Side-chain swaps in a nanobody against a putative pterin-4-alpha-carbinolamine dehydratase

The target is a putative bacterial pterin-4-alpha-carbinolamine dehydratase: MSNLSDKKCIPCHDKSIRPLSSDKVSELLTEVRGWSIVPGGQKIEKQWIVKDFVTAVKFLNEITDVAEEEGHHPDILIENFNHVKVMFYTHNVGGLTENDFIMAAKVDKLFLWNR

The starting nanobody, numbered sequentially along its chain, is: QVQLVESGGGLVQAGGSLRLSCAASGRTSSIRIMGWFRQAPGKEREIVGAIRWRSGNTYYADSVRGRVTISRDYAQNTVYLQMNSLKPEDTAVYYCAAYLNLALRPDELLEYVDYWGQGTQVTVSS

The two are predicted to dock like this:
Amino acid sequence: MSNLSDKKCIPCHDKSIRPLSSDKVSELLTEVRGWSIVPGGQKIEKQWIVKDFVTAVKFLNEITDVAEEEGHHPDILIENFNHVKVMFYTHNVGGLTENDFIMAAKVDKLFLWNR
Amino acid sequence: QVQLVESGGGLVQAGGSLRLSCAASGRTSSIRIMGWFRQAPGKEREIVGAIRWRSGNTYYADSVRGRVTISRDYAQNTVYLQMNSLKPEDTAVYYCAAYLNLALRPDELLEYVDYWGQGTQVTVSS
């Protein structure tokens, strides 16, 4: 069992943050099922279909709580009233970091309440 | 540090209803999830349900789905368990639980409880 969701994000302005190698990205993707690389290679994304619009908004608010706690924020889209798309990337390094995968793992756990 | 105090337990006839309360005090701003568990004599403690504190999103175990409702009074730091259509097999000590982590799957809820209440007895007579 992956323990990514137990980890804490490193502040995004920390000078030690570096973009992940493609090998490390591939490894981490195996730990966050259903997430995929967006064309261009610098973001990961996942989509969910939930029961209704109220559920989509509840899910978004739960993601907000985790993102504020970790200081690492997604792009979020709700469309077609119950389709939720979430994307993560690390803007100041122009690519993916472990933070993106930590957040993806946390979001996956949140979704399990919103089926 | 968080303290949890359950109330509202008692004796009720089968088919009846009961509302349990759990008041949280102390460092309550850190609470992310509140849950209800129960333990019948000779059985392991099992989840009844849980509520994500800010969103109000709920989870219910299959054994009670449709018969219970979890709600909260966010301003009073109190979570409620409304139980309807009670059966003798609902007889148990009911425990309130609080969690400091938000990102938990329902199947992780028993393992990752941060604070437990003392429990309140519910007895359902036939």

Every structure and every effect on binding described here comes from computation, not from experiment.

The first mutant takes the starting nanobody as its template and makes two CDR3 swaps, A to R at position 103 and R to G at position 105. A103 rests against target K106, while R105 lies along target K109 and L112. Predicted affinity falls sharply, and the nanobody can no longer be placed reliably. An arginine beside a target lysine may be repelled, and glycine may loosen the loop.

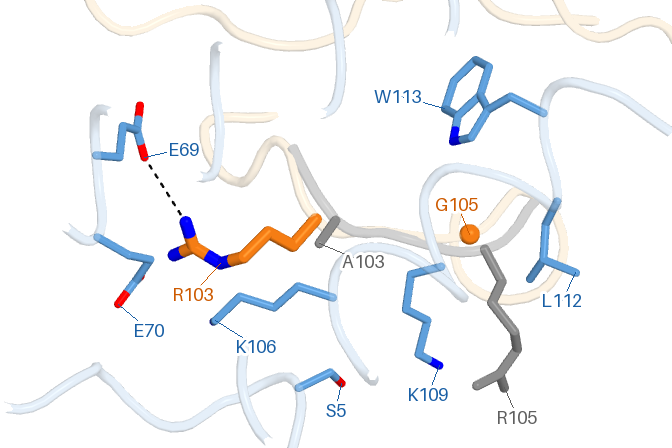
A to R at position 103 and R to G at position 105 near target K106, K109 and L112, with old side chains gray, new ones orange and target residues blue. Throughout, dashed lines are the polar contacts of just the one model drawn; some don't hold up in repeat predictions, and the text doesn't count them.

Next come I to P at position 33, in CDR1, and S to G at position 55, in CDR2. I33 touches target W113, and S55 hydrogen bonds to target E62. The result is a large fall in predicted affinity, with no dependable model of the complex. Glycine has no hydroxyl to offer, and proline restricts the backbone, so either could be responsible.

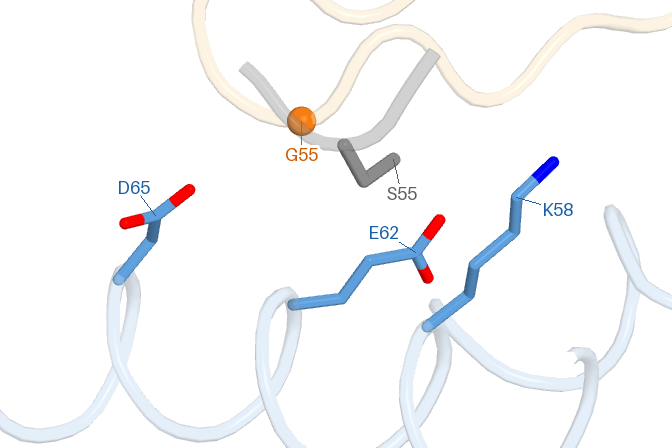
S to G at position 55, with target K58, E62 and D65.

Another mutant pairs R to K at position 32, in CDR1, with L to E at position 102, in CDR3. R32 forms a salt bridge with target E69, and L102 lies against target D65, V66 and L110. Predicted affinity falls. K32 only grazes target E69, while E102 brings its negative charge close to target D65. This acidic stretch of helix probably disfavors another carboxylate, and lysine may lack the reach of arginine.

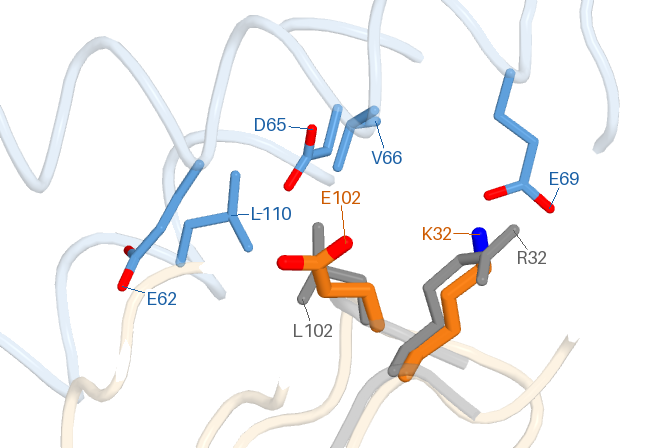
L to E at position 102 and R to K at position 32, with target D65, V66, E69 and L110.

Now consider I to L at position 33 with R to L at position 54. I33 meets target W113, and R54, in CDR2, makes a salt bridge with target D65. Here predicted affinity falls. L33 still contacts the tryptophan, but L54 hardly reaches the aspartate. Leaving that carboxylate without a polar partner is a plausible cost, although the altered shape at position 33 may also matter.

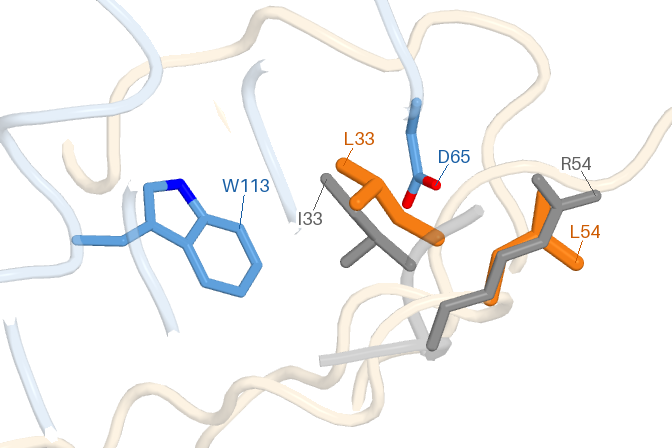
R to L at position 54 and I to L at position 33, with target D65 and W113.

R to N at position 54 replaces the same partner of target D65, this time alongside P to E at position 106, where the CDR3 proline sits against target W113. Predicted affinity is essentially unchanged. N54 hydrogen bonds to target D65, and E106 finds a salt bridge with target R115. The new polar contacts may repay what is lost, or the two swaps may offset each other. The template stays as it is.

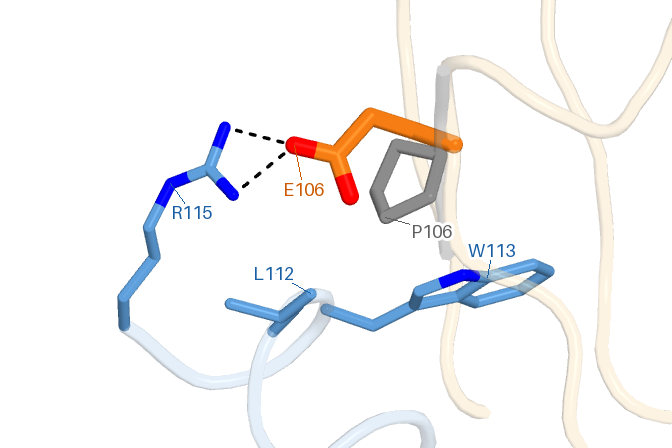
P to E at position 106, with target L112, W113 and R115.

Two CDR2 swaps follow, A to L at position 50 and R to D at position 52. Both old residues touch target W113, and R52 also forms a salt bridge with target E62 and a hydrogen bond to the backbone of target L110. Predicted affinity falls steeply, leaving the binding arrangement uncertain. Aspartate would put a negative charge where a positive one faced the glutamate, and leucine may crowd the tryptophan.

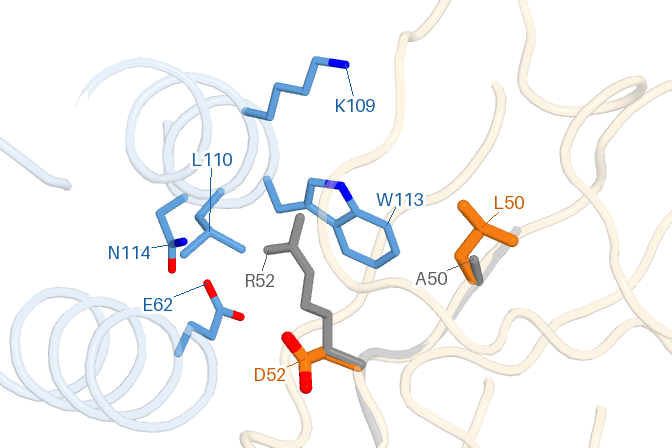
R to D at position 52 and A to L at position 50, laid onto the template's pose, with target E62, L110 and W113.

In CDR3, R to L at position 105 is combined with E to N at position 108. Both old residues lie near target K109, R105 as a like charge and E108 as a salt-bridge partner. The pair lowers predicted affinity. L105 keeps contact with target K109 and L112, but N108 makes no lasting contact. Losing the salt bridge seems to outweigh any relief from removing the arginine's charge.

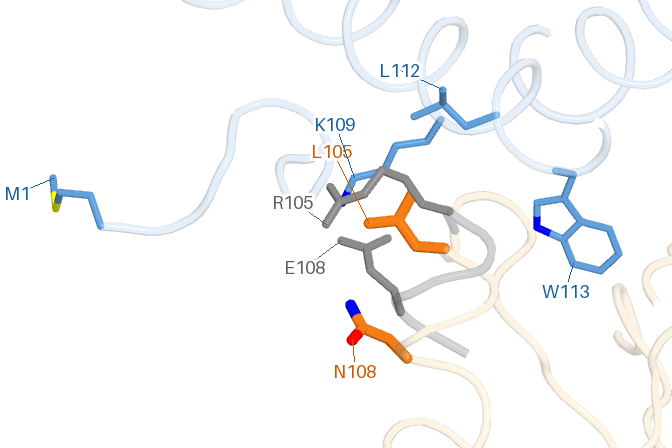
R to L at position 105 and E to N at position 108, with target K109, L112 and W113.

The next mutant carries Y to W at position 59, in CDR2, and R to D at position 105. Y59 leans on target W113, and R105 runs beside target K109 and L112. Predicted affinity rises, and this mutant becomes the template. W59 stays against target W113 and D105 against target L112, although the salt bridge from R54 to target D65 is lost. Reversing the charge probably relieves repulsion from the target lysine, and the larger ring may cover more of the target tryptophan, but neither swap is tested alone.

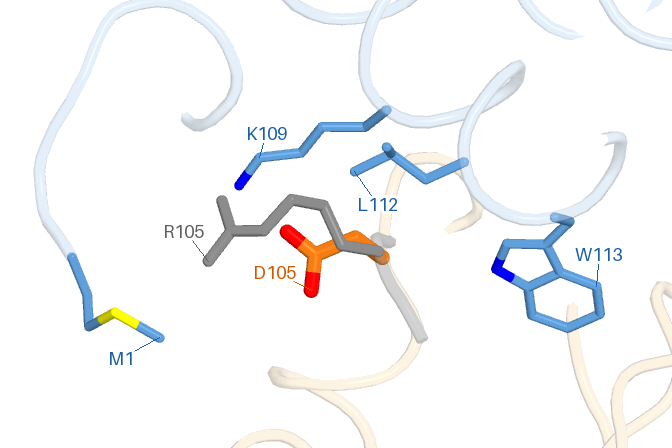
R to D at position 105, with target K109, L112 and W113.

On this template, I to V at position 33 joins Y to N at position 112. I33 contacts target W113, whereas the nanobody's Y112, in CDR3, has no regular partner on the target. Predicted affinity falls. V33 still meets the tryptophan and N112 remains unengaged, so the contacts do not explain the loss.

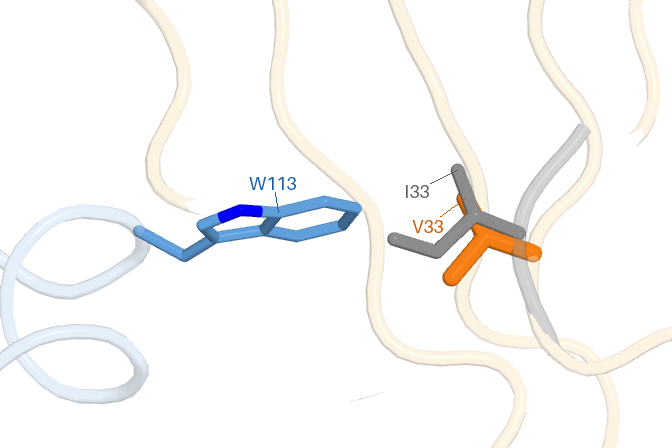
I to V at position 33, with target W113.

Then come L to Y at position 104 and E to I at position 111, both in CDR3. L104 hydrogen bonds through its backbone to target W113, and E111 makes no persistent contact. Predicted affinity holds about level, and neither swap is kept. Y104 preserves the bond and I111 gains no partner. A contact made by the main chain probably leaves some freedom in the side chain.

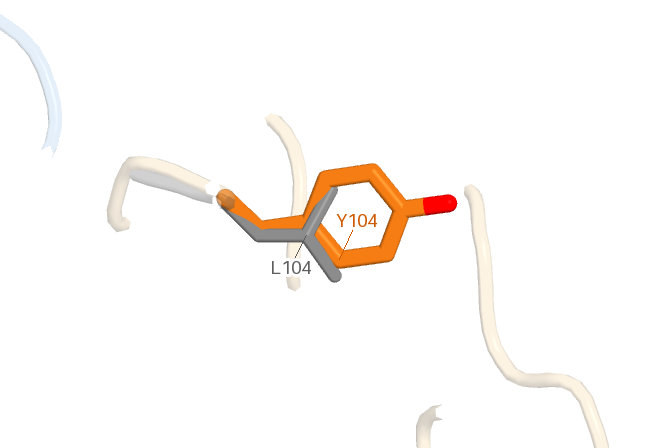
L to Y at position 104, with no target residue near enough to be drawn.

Take S to R at position 55 together with P to M at position 106. S55 hydrogen bonds to target E62, and in this template P106 touches target L112 and W113. Predicted affinity falls a long way, and no trustworthy pose emerges. Arginine may be too bulky for the serine's place despite its complementary charge, and removing proline may relax a useful bend in CDR3.

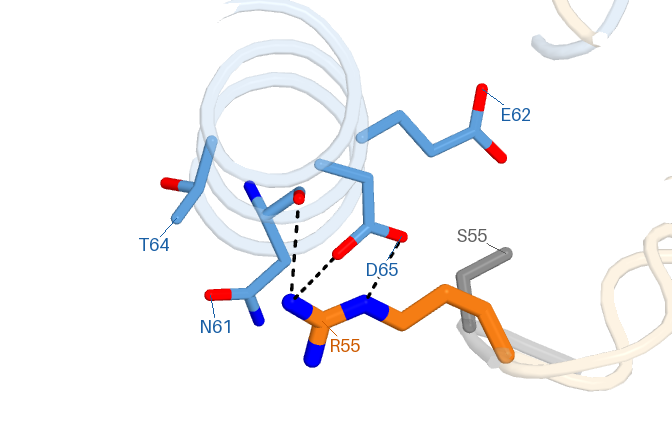
S to R at position 55, with target N61, E62 and D65.

Neighboring CDR3 residues change next, N to R at position 101 and L to S at position 102. N101 has no stable contact, and L102 rests on target D65 and V66. With these swaps predicted affinity rises, and both enter the template. S102 hydrogen bonds to target E69 through its backbone and its side chain, while R101 only brushes target D6 and E69.

The surroundings shift too. R32 now touches target D65 and R54 regains its salt bridge there, but R52 loses its bond to the backbone of target L110, and E108 comes near the like charge of target D6. A small hydrogen-bond donor and an added positive charge both plausibly suit this acidic surface, so the credit belongs to the pair.

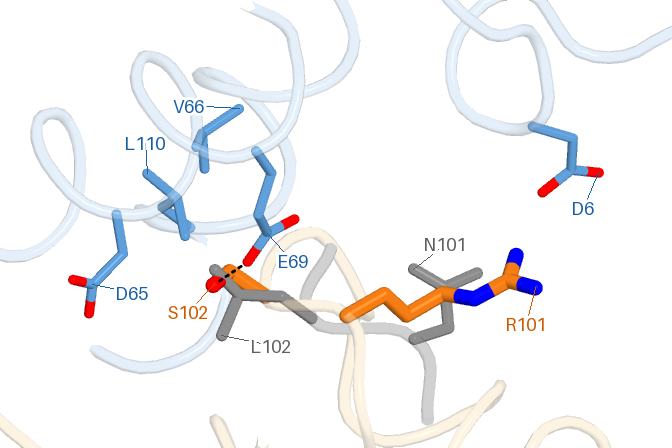
L to S at position 102 and N to R at position 101, with target D6, D65, V66 and E69.

The updated template receives I to L at position 33 and R to H at position 52. I33 adjoins target W113, and R52 stretches across target E62, L110 and W113. Predicted affinity falls. Both new residues touch the tryptophan, and H52 still meets target E62, but it misses target L110. R32 also packs less against target E69. Histidine may be too short to span the site, though leucine at 33 could share the blame.

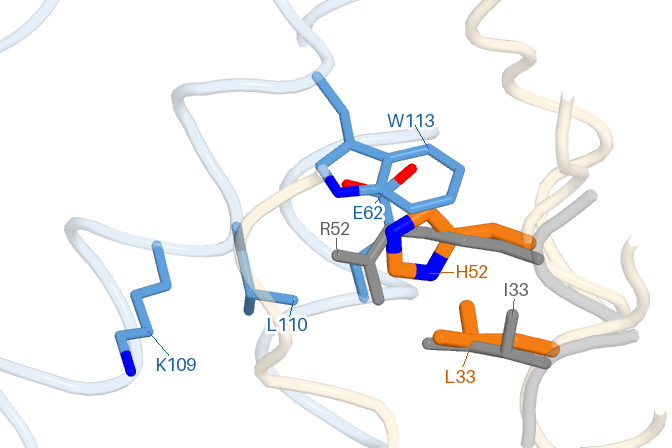
R to H at position 52 and I to L at position 33, with target E62, L110 and W113.

S to L at position 102 and D to R at position 105 restore two starting residues. S102 bonds to target E69, and D105 touches target L112. Predicted affinity falls with this double reversion. L102 returns to target D65, V66 and L110 without the serine's hydrogen bonds, and R105 again sits by target K109. Because W59 and R101 are still present, at least one of S102 and D105 appears to contribute to the earlier gains.

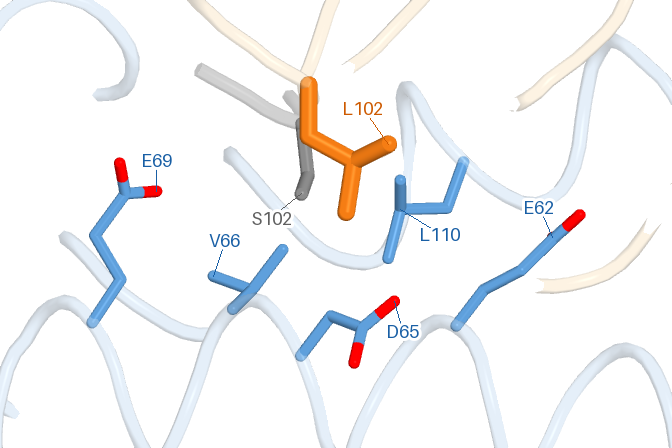
S to L at position 102, with target D65, V66, E69 and L110.

Another mutant shortens two nanobody side chains that touch target W113, with I to V at position 33 and L to V at position 109, in CDR3. There is a fall in predicted affinity. V33 now only skims the tryptophan, and V109 loses regular contact with the target. The longer side chains probably fill space around the ring that valines leave open.

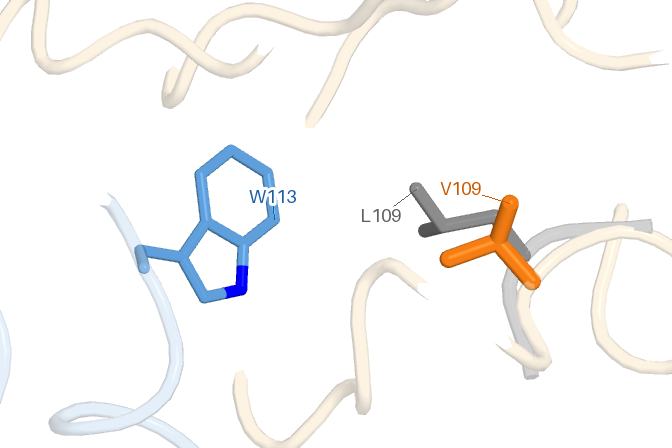
L to V at position 109, with target W113.

Next, R to V at position 52 accompanies L to F at position 104. R52 spans target E62, L110 and W113, and the backbone of L104 bonds to that same tryptophan. Predicted affinity falls. F104 retains the backbone bond, while V52 reaches only target W113. Since an aromatic residue at 104 was tolerated earlier, lost reach at 52 is the likelier cause.

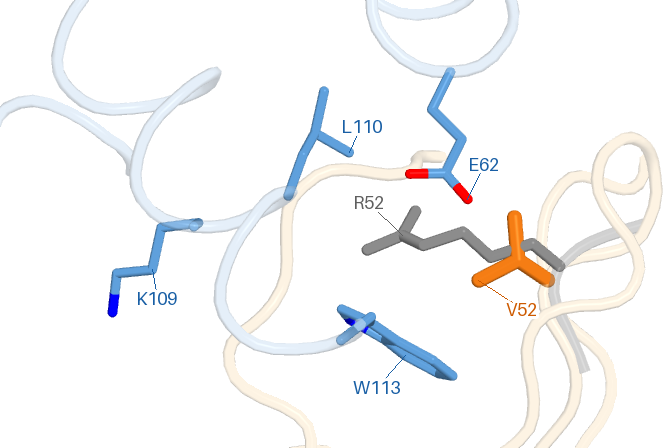
R to V at position 52, with target E62, L110 and W113.

S to L at position 102 is also tried with P to D at position 106. S102 hydrogen bonds to target E69, and P106 lies on target W113. Predicted affinity falls heavily. L102 contacts target V66 and L110 in place of the glutamate, and D106 makes only glancing contact with target W113 and R115. Unlike the longer glutamate tried at 106, aspartate forms no salt bridge, so the loss of the proline's packing probably goes unpaid.

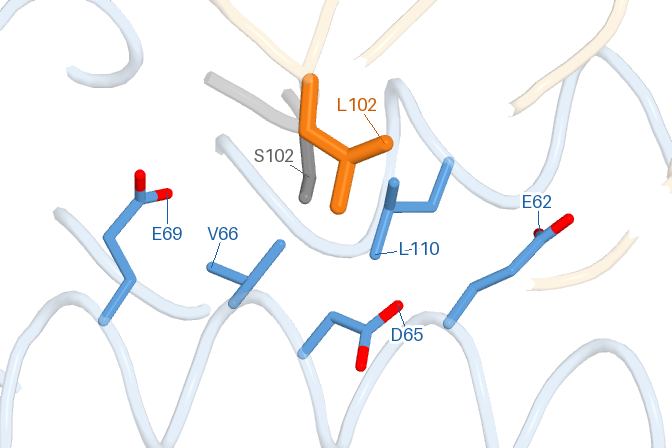
S to L at position 102, with target V66, E69 and L110.

The best design overall carries Y to W at position 59, N to R at position 101, L to S at position 102 and R to D at position 105. Its predicted affinity is far above that of the starting nanobody, and its interface is modelled with confidence.

Its sequence is: QVQLVESGGGLVQAGGSLRLSCAASGRTSSIRIMGWFRQAPGKEREIVGAIRWRSGNTWYADSVRGRVTISRDYAQNTVYLQMNSLKPEDTAVYYCAAYLRSALDPDELLEYVDYWGQGTQVTVSS

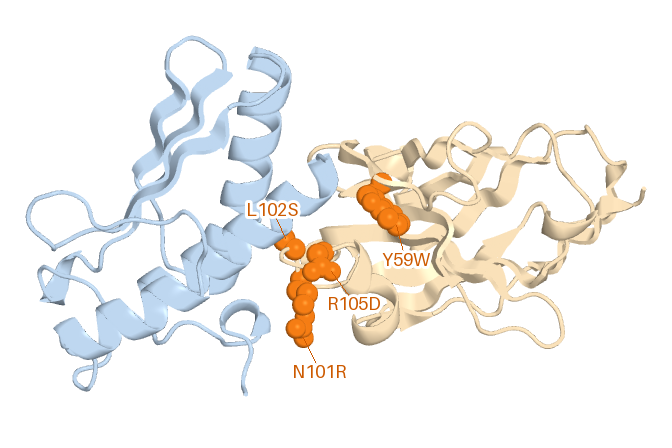
The whole final complex, with the target pale blue, the nanobody pale orange and the side chains that differ from the start as orange spheres.

The predictions favor a binder that surrounds target W113. Nanobody I33, A50, R52, W59, P106 and L109 supply that enclosure, mostly with nonpolar side chains, and the long R52 also reaches target E62 and L110. Position 104 contributes through its backbone and appears to accept tyrosine as well as leucine.

Along the target's acidic E62, D65 and E69, the favored partners are positive charges and hydrogen-bond donors: arginine at nanobody positions 32 and 54, serine at 55 and 102, and asparagine at 57, with R101 nearby. Near target K109 the preference reverses, favoring nanobody D105 and the salt bridge from E108.

Because the swaps come in pairs, advice on any one position is an inference. On that footing, the predictions favor avoiding acidic residues at nanobody positions 52 and 102, shorter side chains at 33, 52 and 109, and bulky ones at 50, 55 and 103. They also favor keeping the proline at 106 unless its replacement gains a firm contact of its own.